The target was a DUF222 domain-containing protein from Nocardia, shown here as a sequence that may be one domain of it.

Target: MAIHVIESLIRSDQTEHCARSVGQGAWVVSWLPGRTVTTEQAVAAVQLAEAVADLTDLARCLSLTPREAIGQAMSDPRPIDTRTPRLESQMRVGSM

Starting antibody Fv, heavy chain (HC) then light chain (LC), each numbered sequentially from its own first residue: VH: QVQLVQSGAEVKKTGSSVKVSCKASGYNFDYLDIHWVRQAPGQALEWMGHFLVFFDSTKYNDKFKGRVTLTVDRSMSTAYMELSSLRSEDTAMYYCKTVDDLDSYWGQGTMVTVSS VL: DIVMTQSPDSLAVSLGERATINCKSSQSLYDSEEKISLLTWYQQKPGQPPKLLIYWASTRASGVPDRFSGSGSGTDFTLTISSLQAEDVAVYYCQNDDDDVWTFGQGTKVEIK

Predicted complex (target, then binder):
């Protein structure tokens, strides 16, 4: 988490999205056109943009777009056969 | 509604320091931007600096360079302004102020009187 | 630093008459992206903290009577009280709200003539 404020601008090294102060505790956000927001909302908006940047990198590792990755990861998990442990010492006894 | 309650009046000697407190309630303290403004009797408003709590970010009016220290105590939801090396011209009403969604909220003021 | 200069320093106006206060900034306060000027007006009555009147040069704060209006852009700004009331006797300050470094005008005292 690398958000910081410089000269009335909330920025991150992980995204080009930012929030800029317009006085009296109001902010405008680069991906929220036509609104002013509170400081709390401005922080949340830049943090969300960071999360999207992280997601984009992870999706790229899987050769997926961010939209594909979200869609597939939000689906119900497929069963994975966990009954065949590779080594006895790696078997978890009594765990969920 | 944000409410700001400041510490009581202070009488100080030249060369000493004063620390004024400003306790906030009615909003999440972590997202406040706390400004400090003073006003000598019969004089204009003078901005001293501000503390943007979430970022631990401070900025000071250069006129006060080296004499003003702004801090916060998040567990107490309280902001502090400390002014060191006091001079008689530092006699003033000291206000804390915050802004929220195009509104502004002021503390009641703390009178600091500096005598030689 | 942006210097804020008000005129006049004091003003006496008859009840019901128009009061006009000017404020000039040493640098433009215009935000071209948002198309607003970062200029704020406050009212301060004796023994009270300042009260927000106008932000973005011309937008009235919540609860401020319609007789208060702001105008101007860039470096030259005006606060107008269209019909002065007794409760409007106060000192009025303009403020640079650009860059989160606040500077205030010297104030204009408004009195009943």
């Amino acid at each position: 988490m690398a958000i910081h404020v410089i000269e009335s601008l909330i920025r991150s090294d992980q995204t080009e999205h930012c929030a800029r102060s317009v006085g009296q505790g109001a902010w405008v956000v680069s991906w929220l056109p036509g609104r002013t927001v509170t400081t709390e909302q401005a922080v949340a908006a830049v943090q969300l943009a960071e999360a999207v940047a992280d997601l984009t990198d992870l999706a790229r590792c899987l050769s997926l777009t961010p939209r594909e990755a979200i869609g597939q990861a939000m689906s119900d998990p497929r069963p994975i056969d966990t009954r065949t442990p590779r080594l006895e010492s790696q078997m978890r006894v009594g765990s969920m | 509604q944000v409410q700001l309650v400041q510490s009581g009046a202070e009488v100080k000697k030249t060369g000493s320091s004063v620390k004024v407190s400003c306790k906030a309630s009615g909003y999440n303290f972590d997202y406040l931007d706390i400004h400090w403004v003073r006003q000598a009797p019969g004089q204009a408003l003078e901005w001293m600096g501000h503390f943007l709590v979430f970022f631990d970010s401070t900025k000071y009016n250069d006129k006060f360079k080296g004499r003003v220290t702004l801090t916060v105590d998040r567990s107490m939801s309280t902001a502090y302004m400390e002014l060191s090396s006091l001079r008689s011209e530092d006699t003033a009403m000291y206000y804390c102020k915050t802004v929220d969604d195009l509104d502004s909220y002021w503390g009641q003021g703390t009178m600091v009187t500096v005598s030689s | 630093d942006i210097v804020m200069t008000q005129s006049p320093d004091s003003l006496a106006v008859s009840l019901g008459e128009r009061a006009t206060i000017n404020c000039k900034s040493s640098q433009s306060l215009y935000d071209s992206e948002e198309k607003i000027s970062l200029l704020t007006w406050y009212q301060q009555k004796p023994g009270q903290p300042p009260k927000l009147l106008i932000y973005w040069a011309s937008t009235r704060a919540s609860g401020v009577p319609d007789r208060f209006s702001g105008s101007g852009s860039g470096t030259d700004f005006t606060l107008t009280i269209s019909s002065l009331q007794a409760e409007d006797v106060a000192v009025y300050y303009c403020q640079n709200d650009d860059d989160d470094v606040w500077t205030f005008g010297q104030g204009t005292k408004v009195e009943i003539k």

Every structure and binding outcome described here was computed by a prediction model; none was measured.

The first trial combined L to K at position 52 of HC with E to D at position 34 of LC. Against the starting design, the pair was predicted to leave a far poorer binder, so neither mutation was kept. In CDR-H2, HC L52 had packed on target V5; in CDR-L1, LC E34 had formed a salt bridge with target R20 and packed on V28. The model could not place either replacement reliably, so no new contacts can be read. A plausible reason is that a charged K suits the apolar surface around V5 badly, but the shorter D may have contributed.

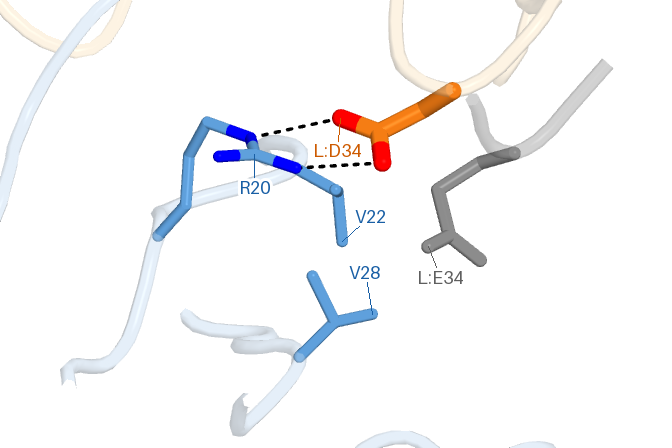
LC E to D at position 34, old side chain gray and new one orange, with target R20, V22 and V28 in blue. Each close-up shows one of several predicted models, with close polar atoms joined by dashes; the text follows the consensus of the predictions, so the two can differ.

The next trial made V to T at position 99 and S to H at position 104, both in CDR-H3 of HC. If the binder took on this pair, its engagement with the target would likely be impaired, and the current lead stayed unchanged. HC V99 had packed on target Q24 and G25; T99 still packed on Q24 and added a side-chain H-bond to the backbone of G25. H104 both packed on and H-bonded to Q24, which S104 had only grazed. Three further H-bonds appeared elsewhere, so the contacts do not explain the predicted decline.

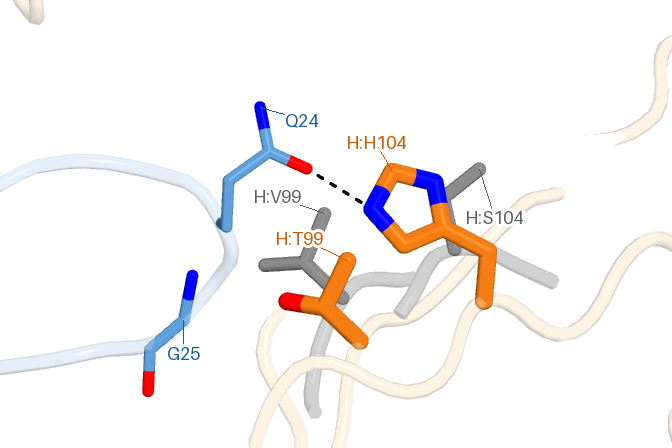
HC V to T at position 99 and S to H at position 104, near target Q24 and G25.

A third trial put Y in place of L at position 52 of HC and E in place of D at position 31 of LC. The predicted outcome was a loss of binding to the target, and the mutations were dropped. Y52 kept the packing on target V5 and extended it to W27. In CDR-L1, however, LC D31 had made a salt bridge with target R20, and E31 merely brushed that residue despite keeping the negative charge. One possibility is that the hydroxyl of Y sat poorly on this largely apolar patch, though the trial cannot separate the two mutations.

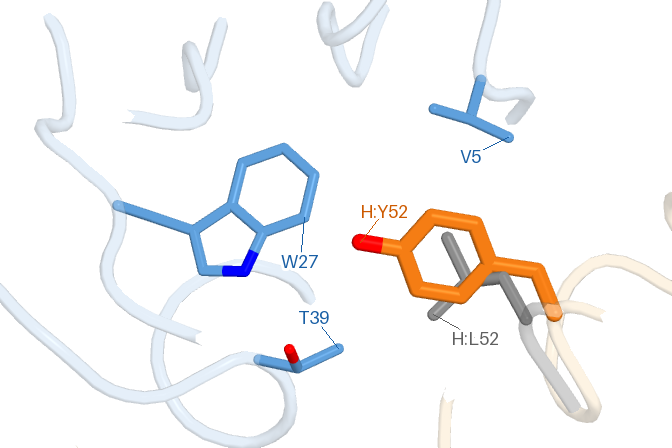
HC L to Y at position 52, with target V5, W27 and T39.

The trial that followed joined L to P at position 102 of HC with Y to F at position 55 of LC. For this binder, the predicted association with the target was about on par with the current lead, which was retained. HC L102, in CDR-H3, had shared a backbone-to-backbone H-bond with target Q24 and packed on A26; P102 held no steady contact. LC F55, a framework residue, now packed on Q24, where Y55 had only skimmed it. HC L52 also reached W27, and LC W56 reached A26. These gains may have offset the losses.

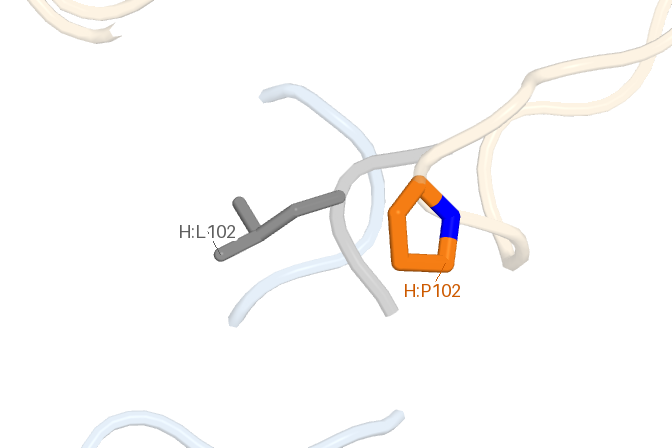
HC L to P at position 102, with the old binder laid onto the new pose and no target residue close enough to be drawn.

Y to R at position 31 of HC was then tried with D to K at position 97 of LC. Against the current lead, the combination was predicted to be a far poorer binder, and it was not carried forward. HC Y31, in CDR-H1, had packed on target E40 and V43. LC D97, in CDR-L3, had packed on G23 and H-bonded to both the side chain and the backbone of Q24. Neither new residue could be positioned dependably. R31 could in principle attract E40, but it gives up the aromatic face that had covered V43, a possible part of the cost.

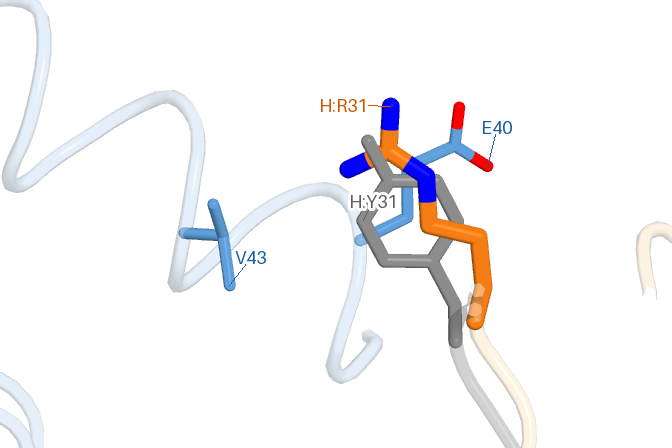
HC Y to R at position 31, the variant laid onto the earlier design's pose, with target E40 and V43.

Another trial set K to N at position 97 of HC beside D to R at position 97 of LC. With both in place, engagement was predicted to be impaired, and the current lead stood. HC K97 had only grazed target Q24, and N97 made no lasting contact. The larger change was in LC: R97 lost D97's H-bonds to Q24 and its packing on G23, keeping only a light touch on both. LC Y42 also lost its H-bond to Q24, while LC Y55 began to pack there. Replacing a short acid with a long, positively charged side chain probably disrupted this spot.

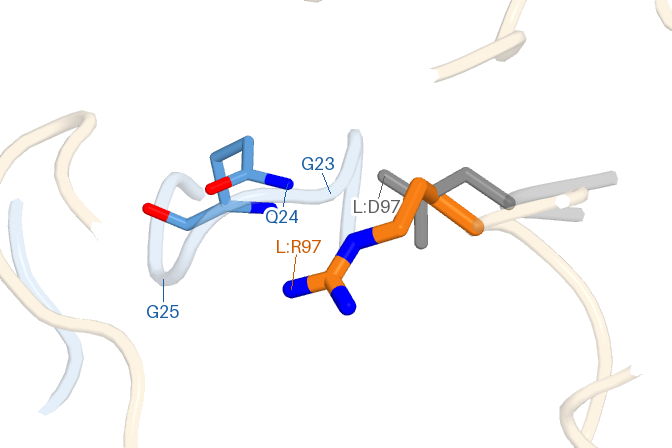
LC D to R at position 97, with target G23, Q24 and G25.

The trial after that made V to N at position 99 and D to T at position 100, neighbors in CDR-H3 of HC. The predicted outcome was a gain in binding to the target, and both mutations entered the current lead. N99 still packed on target Q24 but no longer on G25, while T100, like D100 before it, made only slight contact. LC L52 and Y55 now packed on Q24, yet HC D101 lost its packing on T38, HC L102 its packing on A26, and LC Y42 its H-bond to Q24. The closer light-chain packing may have helped, but the contacts give no clean explanation.

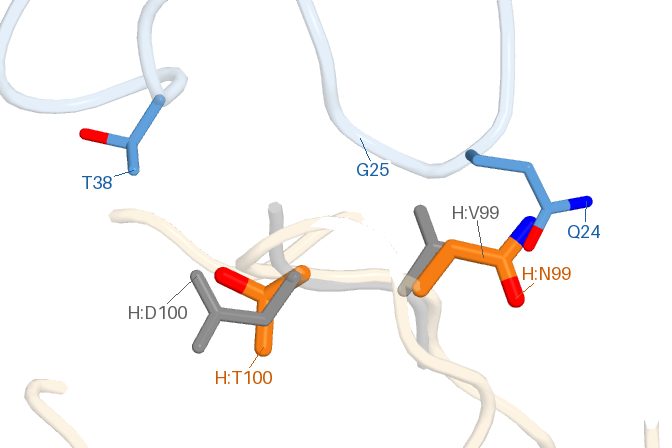
HC V to N at position 99 and D to T at position 100, with target Q24, G25 and T38.

On this new lead, D to S at position 101 of HC was paired with E to N at position 33 of LC. The modified binder's association was predicted to be disfavored relative to the current lead, and the pair was set aside. HC D101 had only brushed target Q24 and T38, and S101 did the same. In CDR-L1, LC E33 had formed a salt bridge with target R20, whereas N33 just grazed it. Losing that charge pairing is the likelier cause, although HC F54 also stopped packing on I3.

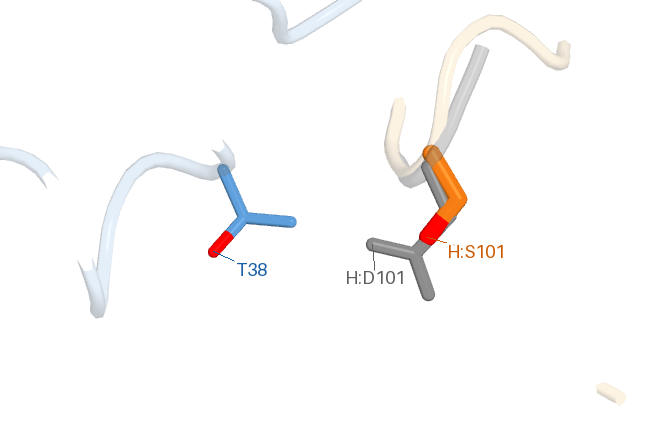
HC D to S at position 101, with target T38.

Y to N at position 31 of HC then came together with E to V at position 34 of LC. This pair was predicted to leave a much poorer binder than the current lead, which remained in place. HC Y31 had spread over target T39, E40 and V43; the smaller N31 reached only E40. LC V34 packed on V22 as well as V28, so apolar contact there actually grew. The loss of aromatic surface at position 31 may have mattered, but LC also gave up a negative charge near R20.

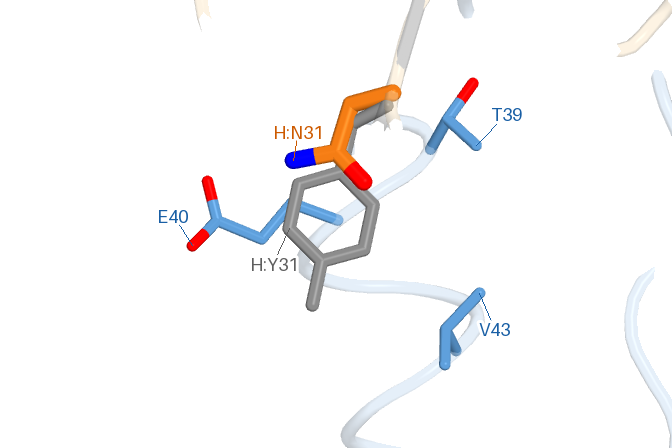
HC Y to N at position 31, with target T39, E40 and V43.

Position 52 of HC returned in the next trial, as L to F, alongside D to K at position 31 of LC. If the binder took on both, its engagement would likely be enhanced, and both were carried forward. F52 packed on target V5, W27 and T39, where L52 had covered only V5. LC K31 lost the salt bridge to R20 and touched nothing steadily, so that bridge appeared dispensable in this combination. The broad, apolar ring of F offers a reasonable explanation for the gain.

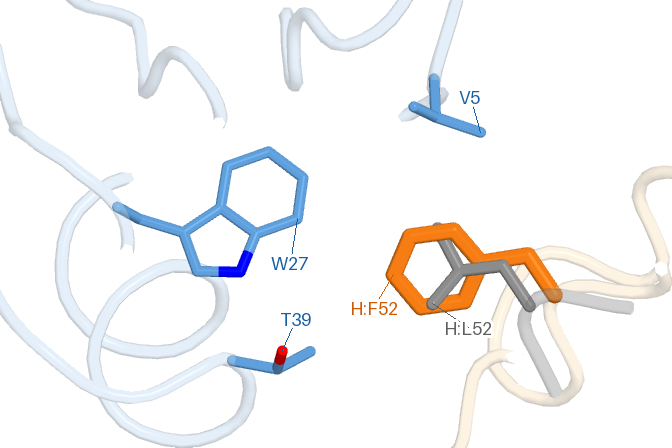
HC L to F at position 52, with target V5, W27 and T39.

Two LC mutations followed: Y to N at position 55 and D to S at position 99. The predicted outcome was a loss of binding to the target, so the current lead did not change. N55 still packed on target Q24, as Y55 had. In CDR-L3, D99 had H-bonded to S21, but S99 made no lasting contact. New H-bonds to Q24 from LC T40 and D97 evidently did not compensate. The shorter, uncharged S at position 99 may have been part of the problem.

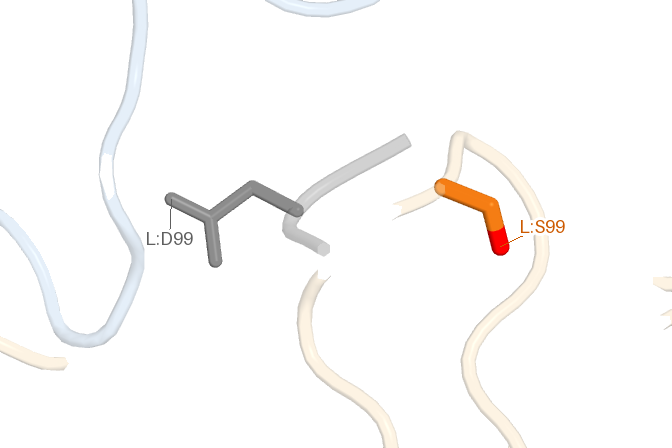
LC D to S at position 99, with the old binder laid onto the new pose and no target residue close enough to be drawn.

LC was changed again in a trial of T to Y at position 40 and Y to L at position 55. For the binder carrying both, association was predicted to be strongly disfavored relative to the current lead, and neither was adopted. Y40, in CDR-L1, packed on target Q24 and H-bonded to the backbone of V22, well beyond the light touch of T40; L55 still packed on Q24. Yet HC F52 lost V5, LC E34 lost V28, and LC D97 lost its H-bond to Q24. The bulk of Y40 may have shifted its surroundings.

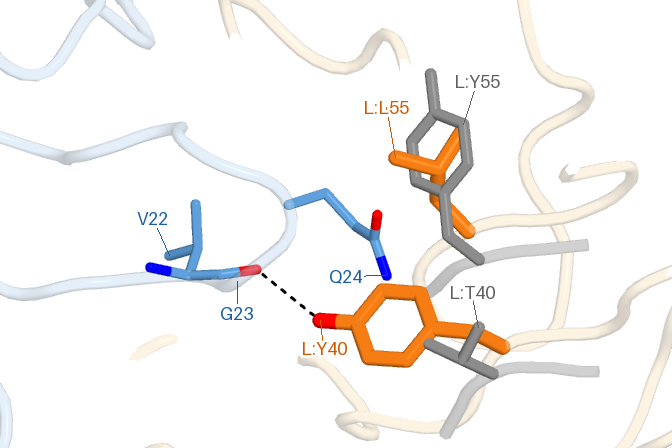
LC T to Y at position 40 and Y to L at position 55, with target V22, G23 and Q24.

The following trial took D to I at position 33 and D to R at position 103, both in HC. Against the current lead, the pair was predicted to give a better binder, and both mutations were kept. D33, in CDR-H1, had no steady contact, and I33 only grazed target W27. R103, in CDR-H3, touched Q24 as lightly as D103 had. HC Y31 even lost its packing on T39. The contacts therefore do not account for the gain.

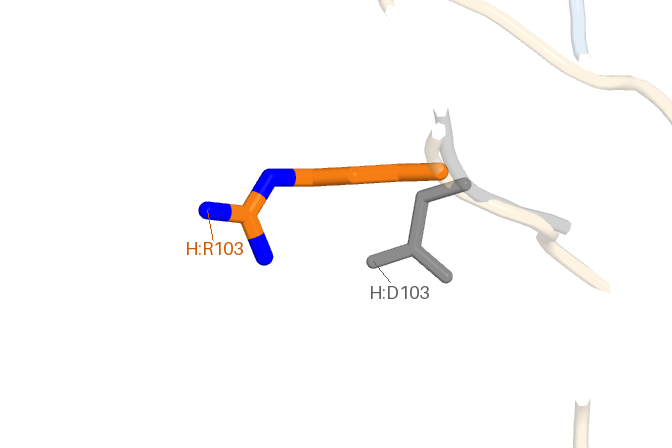
HC D to R at position 103, with no target residue close enough to be drawn.

N to I at position 99 of HC was next tested with I to F at position 36 of LC. Engagement with the target was predicted to be severely impaired, and the current lead held. HC I99 packed on target Q24 just as N99 had. LC F36, in CDR-L1, kept I36's packing on V22 and added T36. Around them, HC L102 lost A26, and LC W56 exchanged T36 for A26. The larger F may have crowded this area, but the mutation at position 99 cannot be excluded.

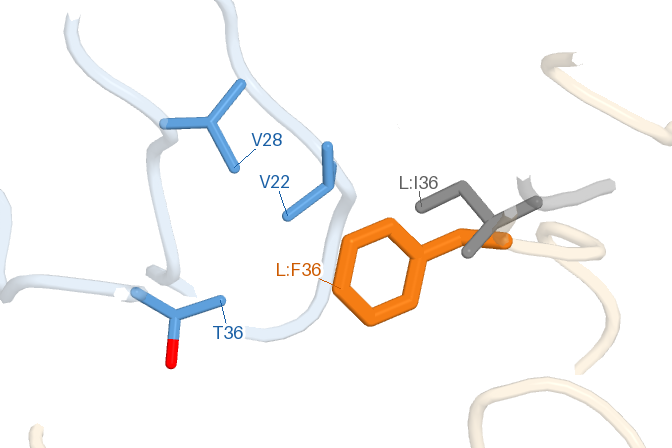
LC I to F at position 36, with target V22, V28 and T36.

F to Y at position 55 and N to H at position 99, both in HC, formed another trial. The predicted outcome was a large loss of binding to the target, and the lead was left alone. In CDR-H2, F55 had packed on target I3, H4, V5, I10 and V43; Y55 kept all but H4. H99 still packed on Q24 and gained a side-chain H-bond to the backbone of G25. LC lost H-bonds to S8 and S21. An added hydroxyl may suit this mostly apolar pocket poorly, though H99 could share the blame.

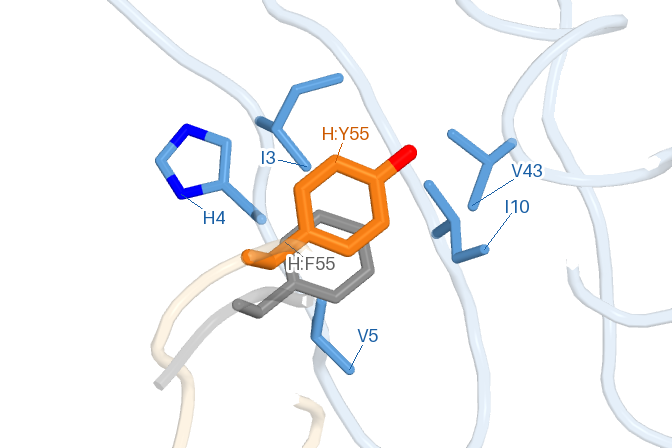
HC F to Y at position 55, with target I3, H4, V5, I10 and V43.

T to S at position 40 was then combined with D to N at position 99, both in LC. The binder was predicted to be essentially unchanged against the current lead, and the mutations were not carried forward. S40 H-bonded to target Q24, which T40 had only brushed, and LC Y42 did likewise. N99 gave up D99's H-bond and packing on S21, leaving a faint touch on S8, and LC D98 lost its H-bond to S8. Gains and losses may simply have balanced.

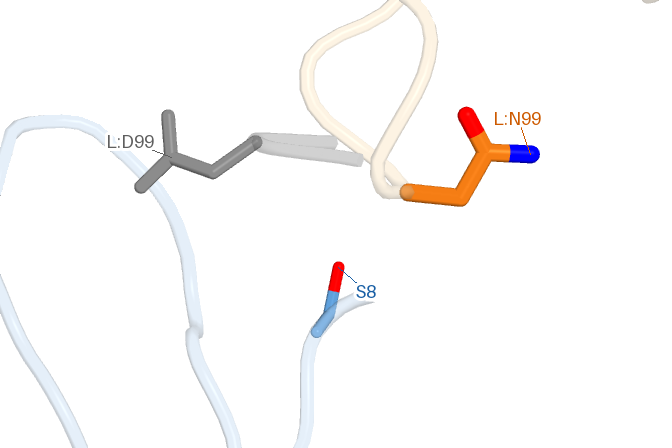
LC D to N at position 99, with the old binder laid onto the new pose and target S8.

The overall best was therefore the lead carrying F52, I33, N99, T100 and R103 in HC and K31 in LC, predicted to bind far better than the starting design.

Best design, HC then LC: VH: QVQLVQSGAEVKKTGSSVKVSCKASGYNFDYLIIHWVRQAPGQALEWMGHFFVFFDSTKYNDKFKGRVTLTVDRSMSTAYMELSSLRSEDTAMYYCKTNTDLRSYWGQGTMVTVSS VL: DIVMTQSPDSLAVSLGERATINCKSSQSLYKSEEKISLLTWYQQKPGQPPKLLIYWASTRASGVPDRFSGSGSGTDFTLTISSLQAEDVAVYYCQNDDDDVWTFGQGTKVEIK

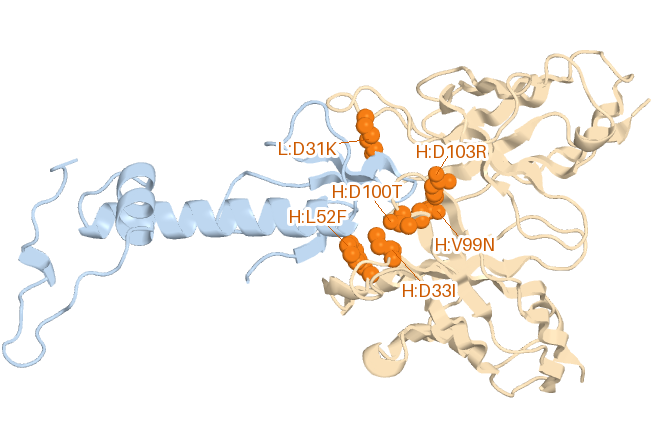
The whole final complex, target pale blue and binder pale orange, with the side chains that differ from the start as orange spheres.

For this target, the predictions favor an apolar, aromatic heavy-chain surface. HC F55 covers I3, H4, V5, I10 and V43, and F52 covers V5, W27 and T39; at position 52, K and Y both appeared in weaker designs. HC Y31 belongs against E40 and V43, since the designs with R or N there fell far behind. The light chain is favored when it keeps I36, L38 and W56 around V22, and an acid facing R20: E34 fills that role in the final model, while D31 proved replaceable in company with F52. Near Q24, N at HC position 99 and D at LC position 97 look preferable, and K or R at the latter is best avoided. LC D99 reaches S21, but N was tolerated there beside S40. Bulk at LC position 40 is a risk. Because every trial changed two residues at once, each of these preferences remains provisional, and added contacts alone did not reliably signal a better predicted binder.